# A nanobody on the helical face of FliG

The surface this nanobody covers is made of helices and short loops, with acidic, basic and hydrophobic side chains lying close together. It belongs to a bacterial protein containing the C-terminal domain of FliG, the flagellar motor switch protein.

Target: MGSLDKTTESMILSSIDGIDPDVANEIRKLRFKFEDVQKIDDEGIRLILREVSSEDLLVALKTASDELKIKIFTNMSDRIANMLQEDLKLLGPTKISAVEKAQQKIVSICRHLEENGTIMIGQGEALV

Starting nanobody: QVQLVESGGGLVQPGGSLRLSCAASGITSGYNAMGWYRQAPGKQRELVARSISDDLSAYADSVKGRFTISRDNDKSTVYLQMNSLKPEDTAVYYCNINIFDKLDLDLTDSWGQGTQVTVSS

Co-folded model of the target and the binder:
């Protein structure tokens, strides 16, 4: 039953695309969450990483899935990735609100880059 | 070319305190994490503390609560306040700076020549 919500959402967005693509795109932007960053292609990830501060990235990764961490770390040099992984291990307890704030900054960067045409959010599963 | 100059090492009794300083020059790029590593004879160099930003630092478990890293960005200087020193803290302490090249998403680093800290009675 829970999987129908995602399938239903995708079908609704595809229907809205057929009627008004601008509305569908605005809904996709509103639904974009930090974990959705892993769905952005490697070129887009690298462009995002150029805009994100090291502090915000480190704090945001505290609660990130392994899949998202892998996506990010494979788009930087081994030296940076190893340093960030070491810092994550040694970083003490962090307030969830601080993690969420850092994640929202990254989501905002993603939305800005999408608005100016630099990256594509929600790519791949656009249906006609 | 980045150059690092360390100072403040020396001989101190157990329980004593020292403050290390590391002044950096030649920094021309953004994002600079500065920190301290140490190496005792016959051991691998290990991270002691890293200042990631003005408000965020990482510490080795062995020094948490005893050592404090701070930075003065106007002077491009990082400090390590070492309190409650133990014989196990005896090592050469190296300053390190990590410079992020955001265009290449790569790291370059520079190291000081080290300053000796000896803790013995």
């Amino acid at each position: 039953m829970g999987s129908l919500d995602k399938t239903t959402e995708s079908m609704i967005l595809s229907s809205i695309d057929g009627i008004d693509p601008d509305v569908a795109n605005e809904i996709r932007k509103l639904r974009f969450k930090f974990e959705d960053v892993q769905k952005i292609d490697d070129e887009g990830i690298r462009l995002i990483l150029r805009e994100v501060s090291s502090e915000d990235l480190l704090v945001a990764l505290k609660t990130a899935s392994d899949e998202l961490k892998i996506k990010i770390f494979t788009n930087m040099s081994d030296r940076i990735a190893n340093m960030l992984q070491e810092d994550l291990k040694l970083l003490g307890p962090t307030k969830i609100s601080a993690v969420e704030k850092a994640q929202q900054k990254i989501v905002s960067i993603c939305r800005h880059l999408e608005e100016n045409g630099t990256i594509m959010i929600g790519q791949g599963e656009a249906l006609v | 070319q980045v150059q690092l100059v360390e100072s403040g090492g020396g001989l101190v009794q157990p329980g004593g305190s020292l403050r290390l300083s590391c002044a950096a020059s030649g920094i021309t790029s953004g994002y600079n994490a500065m920190g301290w590593y140490r190496q005792a004879p016959g051991k691998q160099r290990e991270l002691v503390a890293r200042s990631i930003s003005d408000d965020l630092s990482a510490y080795a478990d062995s020094v948490k609560g005893r050592f404090t890293i701070s930075r003065d960005n106007d002077k491009s200087t990082v400090y390590l306040q070492m309190n409650s020193l133990k014989p196990e803290d005896t090592a050469v302490y190296y300053c390190n700076i990590n410079i992020f090249d955001k265009l290449d998403l790569d790291l370059t680093d520079s190291w000081g020549q080290g300053t000796q800290v000896t803790v013995s009675s």

Every structure and binding outcome here is computed, not measured. Each trial mutates the running best, and numbering runs sequentially along each chain rather than following an antibody scheme.

## CDR2 and the acidic patch

Problem: Does R50E, in CDR2, retain, exceed or fall short of the starting design's predicted binding?

Solution: It falls far short. Binder R50 forms salt bridges with target E86 and D87, and the variant has no reliable pose. Glutamate probably turns that attraction into repulsion.

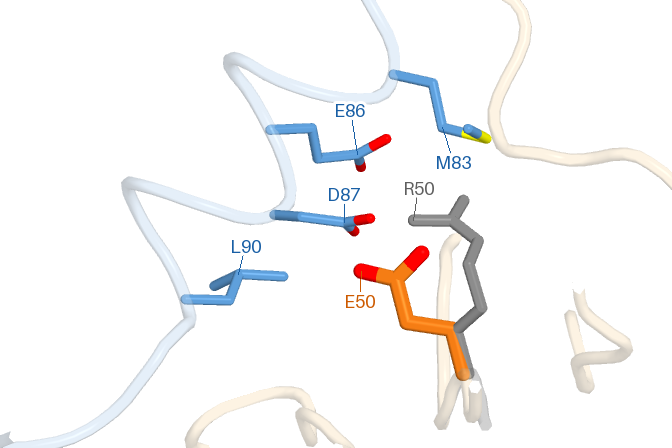
R50E laid onto the earlier pose near target E86 and D87, with the old side chain gray, the new one orange and target residues blue. Dashes in these pictures mark polar contacts in a single prediction; a bond that most other predictions lack is treated as absent in the text.

Problem: Is the CDR2 variant I52A predicted to be a stronger binder than the running best, or a weaker one?

Solution: A weaker one. Binder I52 rests against target L58 and D87, and with alanine the model cannot place the nanobody confidently. A methyl group is probably too small to fill the space.

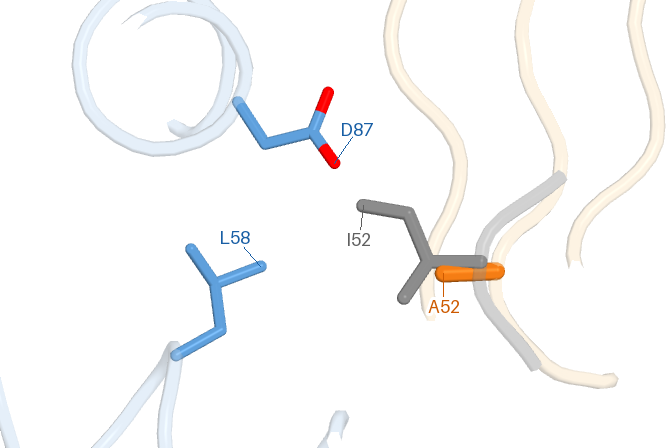
I52A beside target L58 and D87.

## Across the three loops

Problem: How do N32L in CDR1 and F100I in CDR3 together affect predicted affinity?

Solution: There is no discernible effect. Binder N32 has no steady contact, whereas leucine reaches target S54 and M83. Binder F100 packs against target I80, which isoleucine only grazes. Gain and loss may cancel, and the starting design stays.

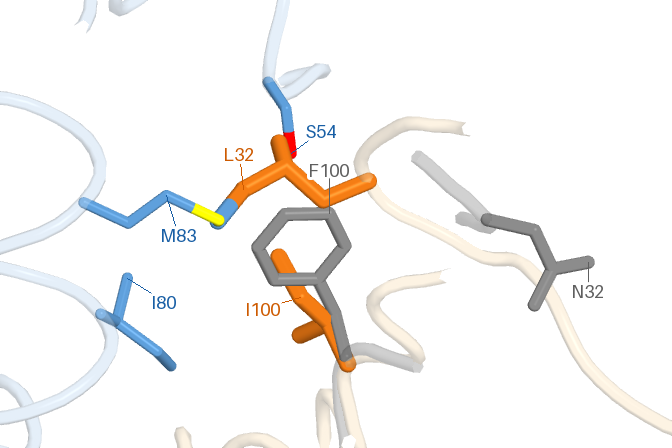
F100I and N32L near target S54, I80 and M83.

Problem: Evaluate L56M in CDR2: is it modelled as better, worse or equivalent?

Solution: Worse. Binder L56 lies against target E55 and L91, while the methionine variant finds no dependable pose. Methionine is also hydrophobic, so its flexibility or shape may be at fault.

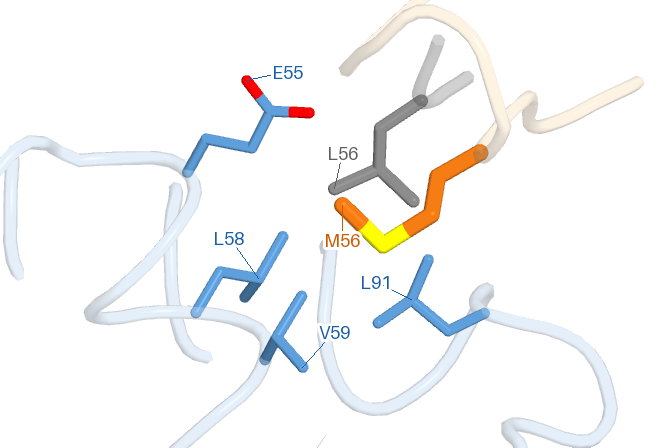
L56M among target E55, L58, V59 and L91.

Problem: Is L56K, at the same position, likely to harm predicted binding?

Solution: Yes, likely harmful, and again the pose is uncertain. Lysine could in principle pair with target E55, but a flexible, charged chain probably suits the neighboring hydrophobic surface poorly.

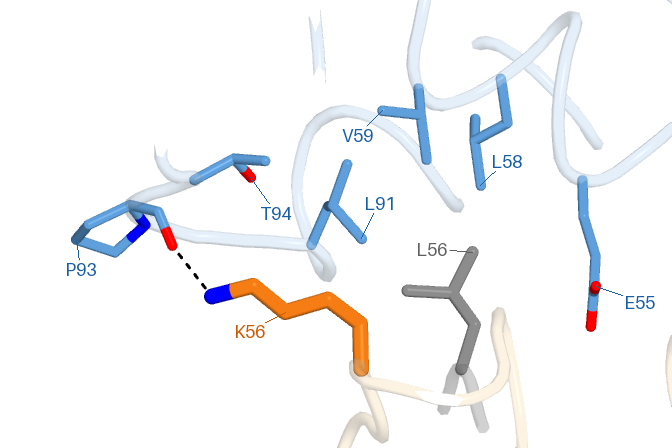
L56K near target E55, L58, V59 and L91.

Problem: Suppose I'm considering ordering D55K in CDR2 with K102P in CDR3. Should I expect better or worse binding?

Solution: Worse; predicted binding drops. Binder D55 only brushes target E55, while binder K102 leans on target R50 and hydrogen-bonds to the backbone of target V52. The variant lacks a trustworthy pose, and neither mutation can be blamed alone.

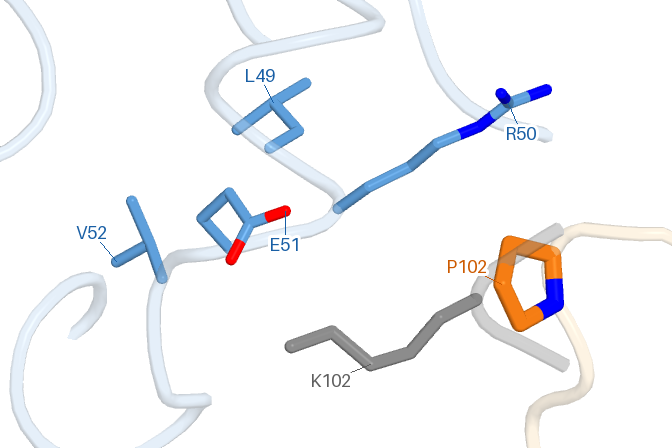
K102P laid onto the earlier pose beside target R50 and V52.

Problem: Do D55K and Y59I in CDR2, with F100I and L107Y in CDR3, retain, exceed or fall short of the running best's predicted binding?

Solution: They exceed it, and all four are carried forward. Binder Y107 keeps leucine's packing against target R79, I80 and M83 and adds a backbone hydrogen bond to R79. The other three new side chains hardly touch the target.

Elsewhere, binder I52, L56 and A58 gain contact with target S54, L58 and D87 respectively, while binder D109 loses its salt bridge to target R79. Tyrosine's broad ring may help, but no variant isolates it.

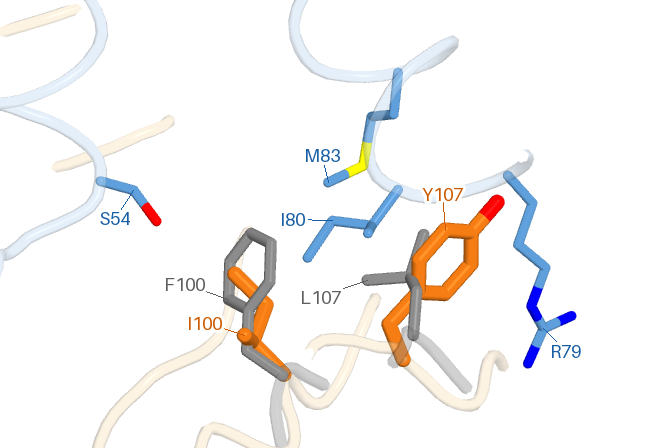
L107Y and F100I near target R79, I80 and M83.

## CDR2 packing and the CDR3 loop

Problem: Is A58V, in CDR2, predicted to bind more strongly or more weakly than the running best?

Solution: More strongly, so it joins the running best. Alanine touches target D87, and valine also reaches target L90 and L91. The added hydrophobic packing apparently outweighs the contacts lost between binder I52 and target D87, and between binder L56 and target L91.

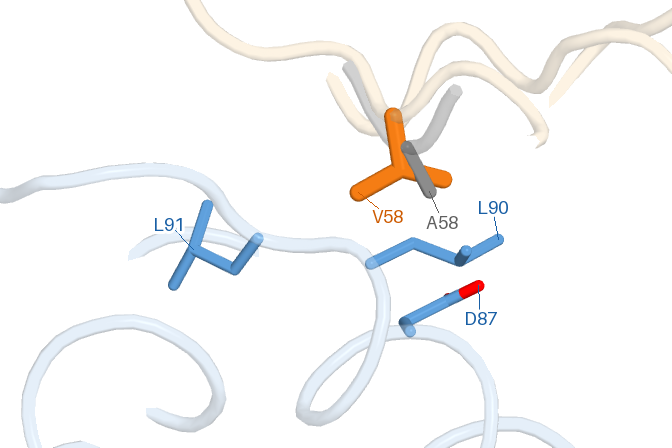
A58V against target D87, L90 and L91.

Problem: What does I52T, in CDR2, do to predicted affinity?

Solution: Affinity decreases sharply. Binder I52 now sits against target S54, but threonine holds no steady contact. Binder S53 also loses its hydrogen bond and packing with target E55, and binder R50 its packing with target D87. Together with I52A, this suggests that hydrophobic bulk here seats the whole loop.

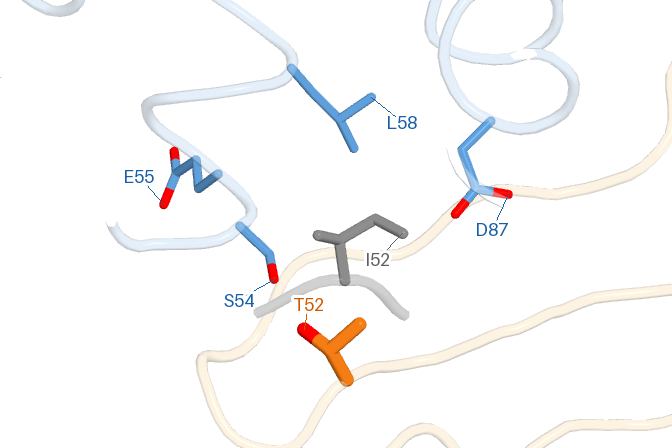
I52T near target S54, E55, L58 and D87.

Problem: Evaluate V58I in CDR2 with K102L in CDR3: better, worse or equivalent in the model?

Solution: Much worse. Binder I58 touches the same residues as valine. Binder L102 gives up lysine's contact with target R50 and hydrogen bond to target V52, and instead nestles against target L49, V52, S54 and L57. Binder I52 and S53 lose packing with target S54 and E55. The new hydrophobic contacts may come at CDR2's expense, though either mutation could be responsible.

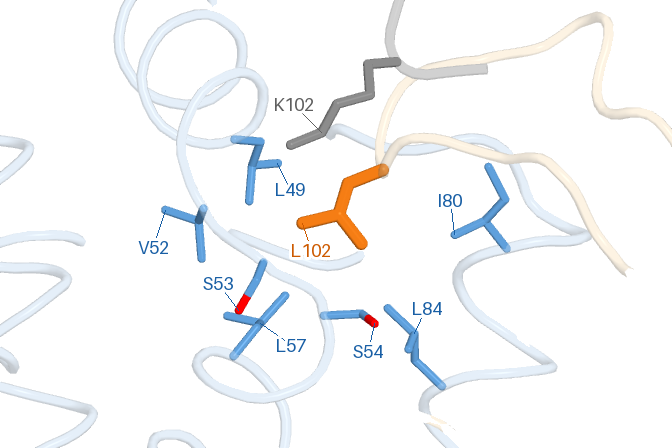
K102L near target L49, V52, S54 and L57, with the old binder laid onto the new pose.

Problem: Are K55R and V58M, both in CDR2, likely to harm predicted binding?

Solution: Yes, likely very harmful. Binder R55 makes a salt bridge with target E55, which lysine only skims, but also approaches the like charge of target K105. Binder M58 keeps valine's partners. Repulsion or crowding could explain the drop, but the contacts don't settle it.

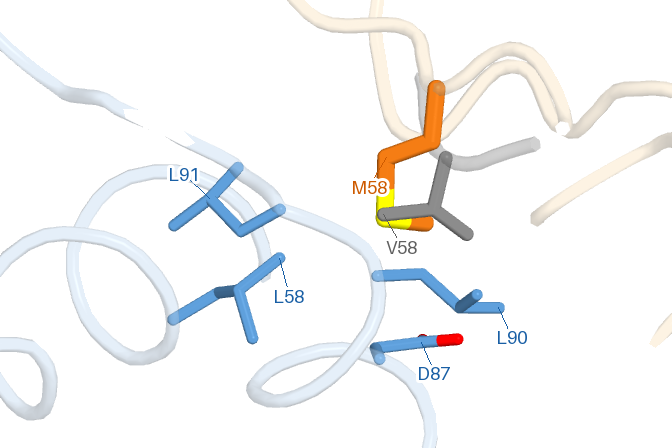
V58M beside target D87, L90 and L91.

Problem: If I order K102P alone, in CDR3, should I expect better or worse binding?

Solution: Worse; predicted binding drops. Binder P102 leaves target R50 and V52 for L49 and M76, and makes a backbone hydrogen bond with target S77. Binder L105 loses its hold on target R46 and L49. Despite new contacts, including a hydrogen bond from binder N98 to target R79, the rearranged loop seems to fit this design less well.

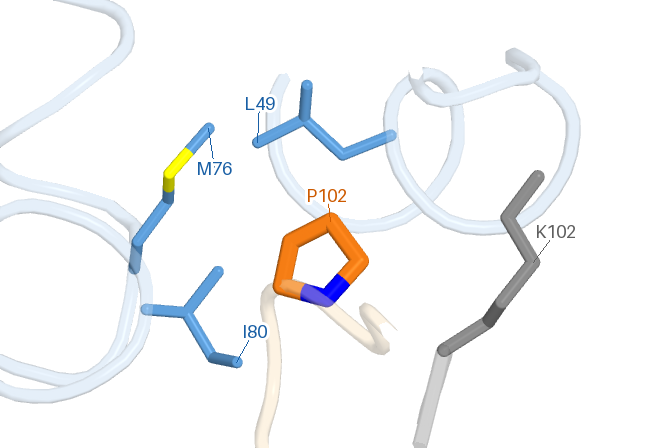
K102P near target L49, M76 and I80, with the old binder laid onto the new pose.

## The rim and the center

Problem: Do Y31E in CDR1 and L56Y in CDR2 retain, exceed or fall short of the running best's predicted binding?

Solution: They exceed it, and both are carried forward. Binder E31 keeps tyrosine's contact with target S53 and adds a hydrogen bond to the backbone of target S54. Binder Y56 stays on target E55 and trades target L58 for V59, although binder I52 and I100 each lose some packing. A rigid ring may suit position 56 better than methionine or lysine, but the two mutations share the credit.

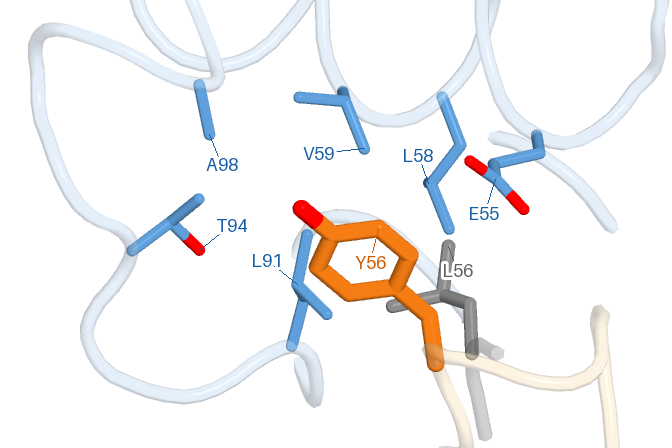
L56Y near target E55, L58 and V59.

Problem: Is I59Y in CDR2 with K102P in CDR3 modelled as a stronger binder or a weaker one?

Solution: Neither; it binds equivalently, and the running best stays. Either residue at binder position 59 only grazes target L90. Binder P102 loses the hydrogen bond to target V52 and scarcely meets target R50, which also loses its hydrogen bond with binder L103's backbone. Binder E31 gains packing on target S54. Proline's cost seems to depend on the surrounding sequence.

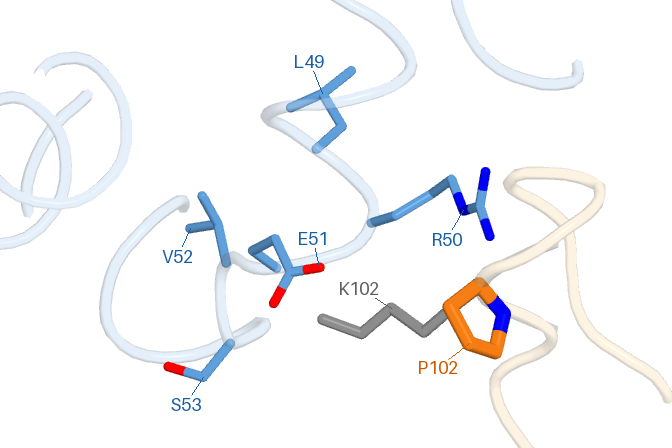
K102P beside target R50 and V52.

Problem: How does R50V, in CDR2, affect predicted affinity?

Solution: Affinity decreases steeply. Binder R50 packs against target M83 and bridges to E86 and D87, and with valine no convincing pose emerges. Valine adds no repelling charge, so losing arginine's charge and reach appears damaging in itself.

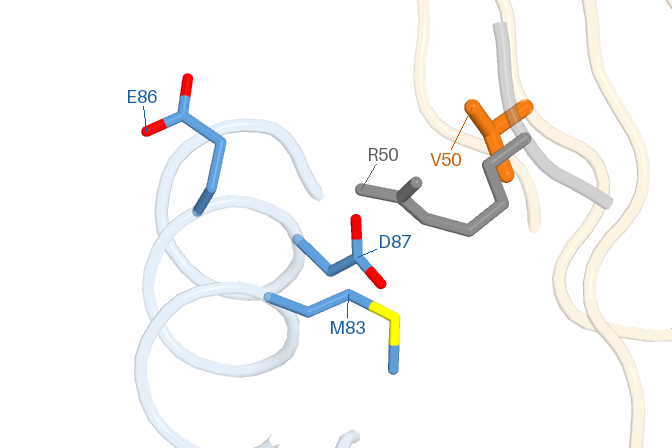
R50V near target M83, E86 and D87.

## The whole interface

The overall best carries Y31E, D55K, L56Y, A58V, Y59I, F100I and L107Y. It is predicted to bind far better than the starting design, with a confidently modelled interface.

Final nanobody: QVQLVESGGGLVQPGGSLRLSCAASGITSGENAMGWYRQAPGKQRELVARSISDKYSVIADSVKGRFTISRDNDKSTVYLQMNSLKPEDTAVYYCNINIIDKLDLDYTDSWGQGTQVTVSS

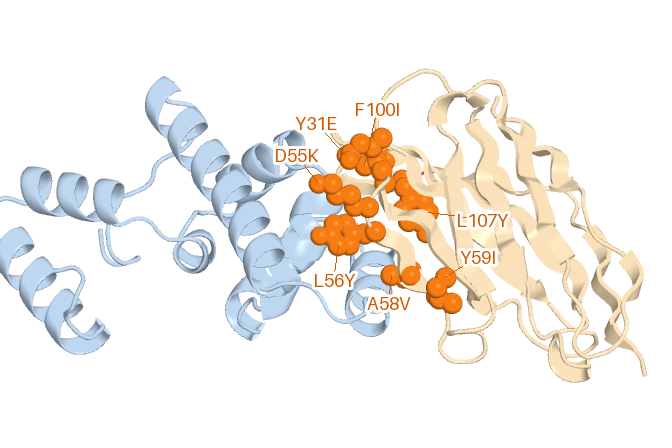
The final complex, with the target pale blue, the binder pale orange and the side chains that differ from the start as orange spheres.

In CDR2, the predictions favor arginine at binder position 50 to meet target E86 and D87, isoleucine at 52 against target L58, and valine at 58 against target L90 and L91. Binder S53 and Y56 cover target E55. The tyrosine is favored in combination with binder E31, which bonds to the backbone of target S54.

In CDR3, the favored design keeps binder K102 and L103 on target R50, L105 against target R46, L49 and M76, D106 paired with target S77 and R79, and Y107 across target R79, I80 and M83.

The predictions argue against replacing binder R50 with an acidic or small hydrophobic residue, shrinking I52, or putting methionine or lysine at 56. Replacing K102 or enlarging V58 brings no predicted gain in the variants tried, even when new contacts appear.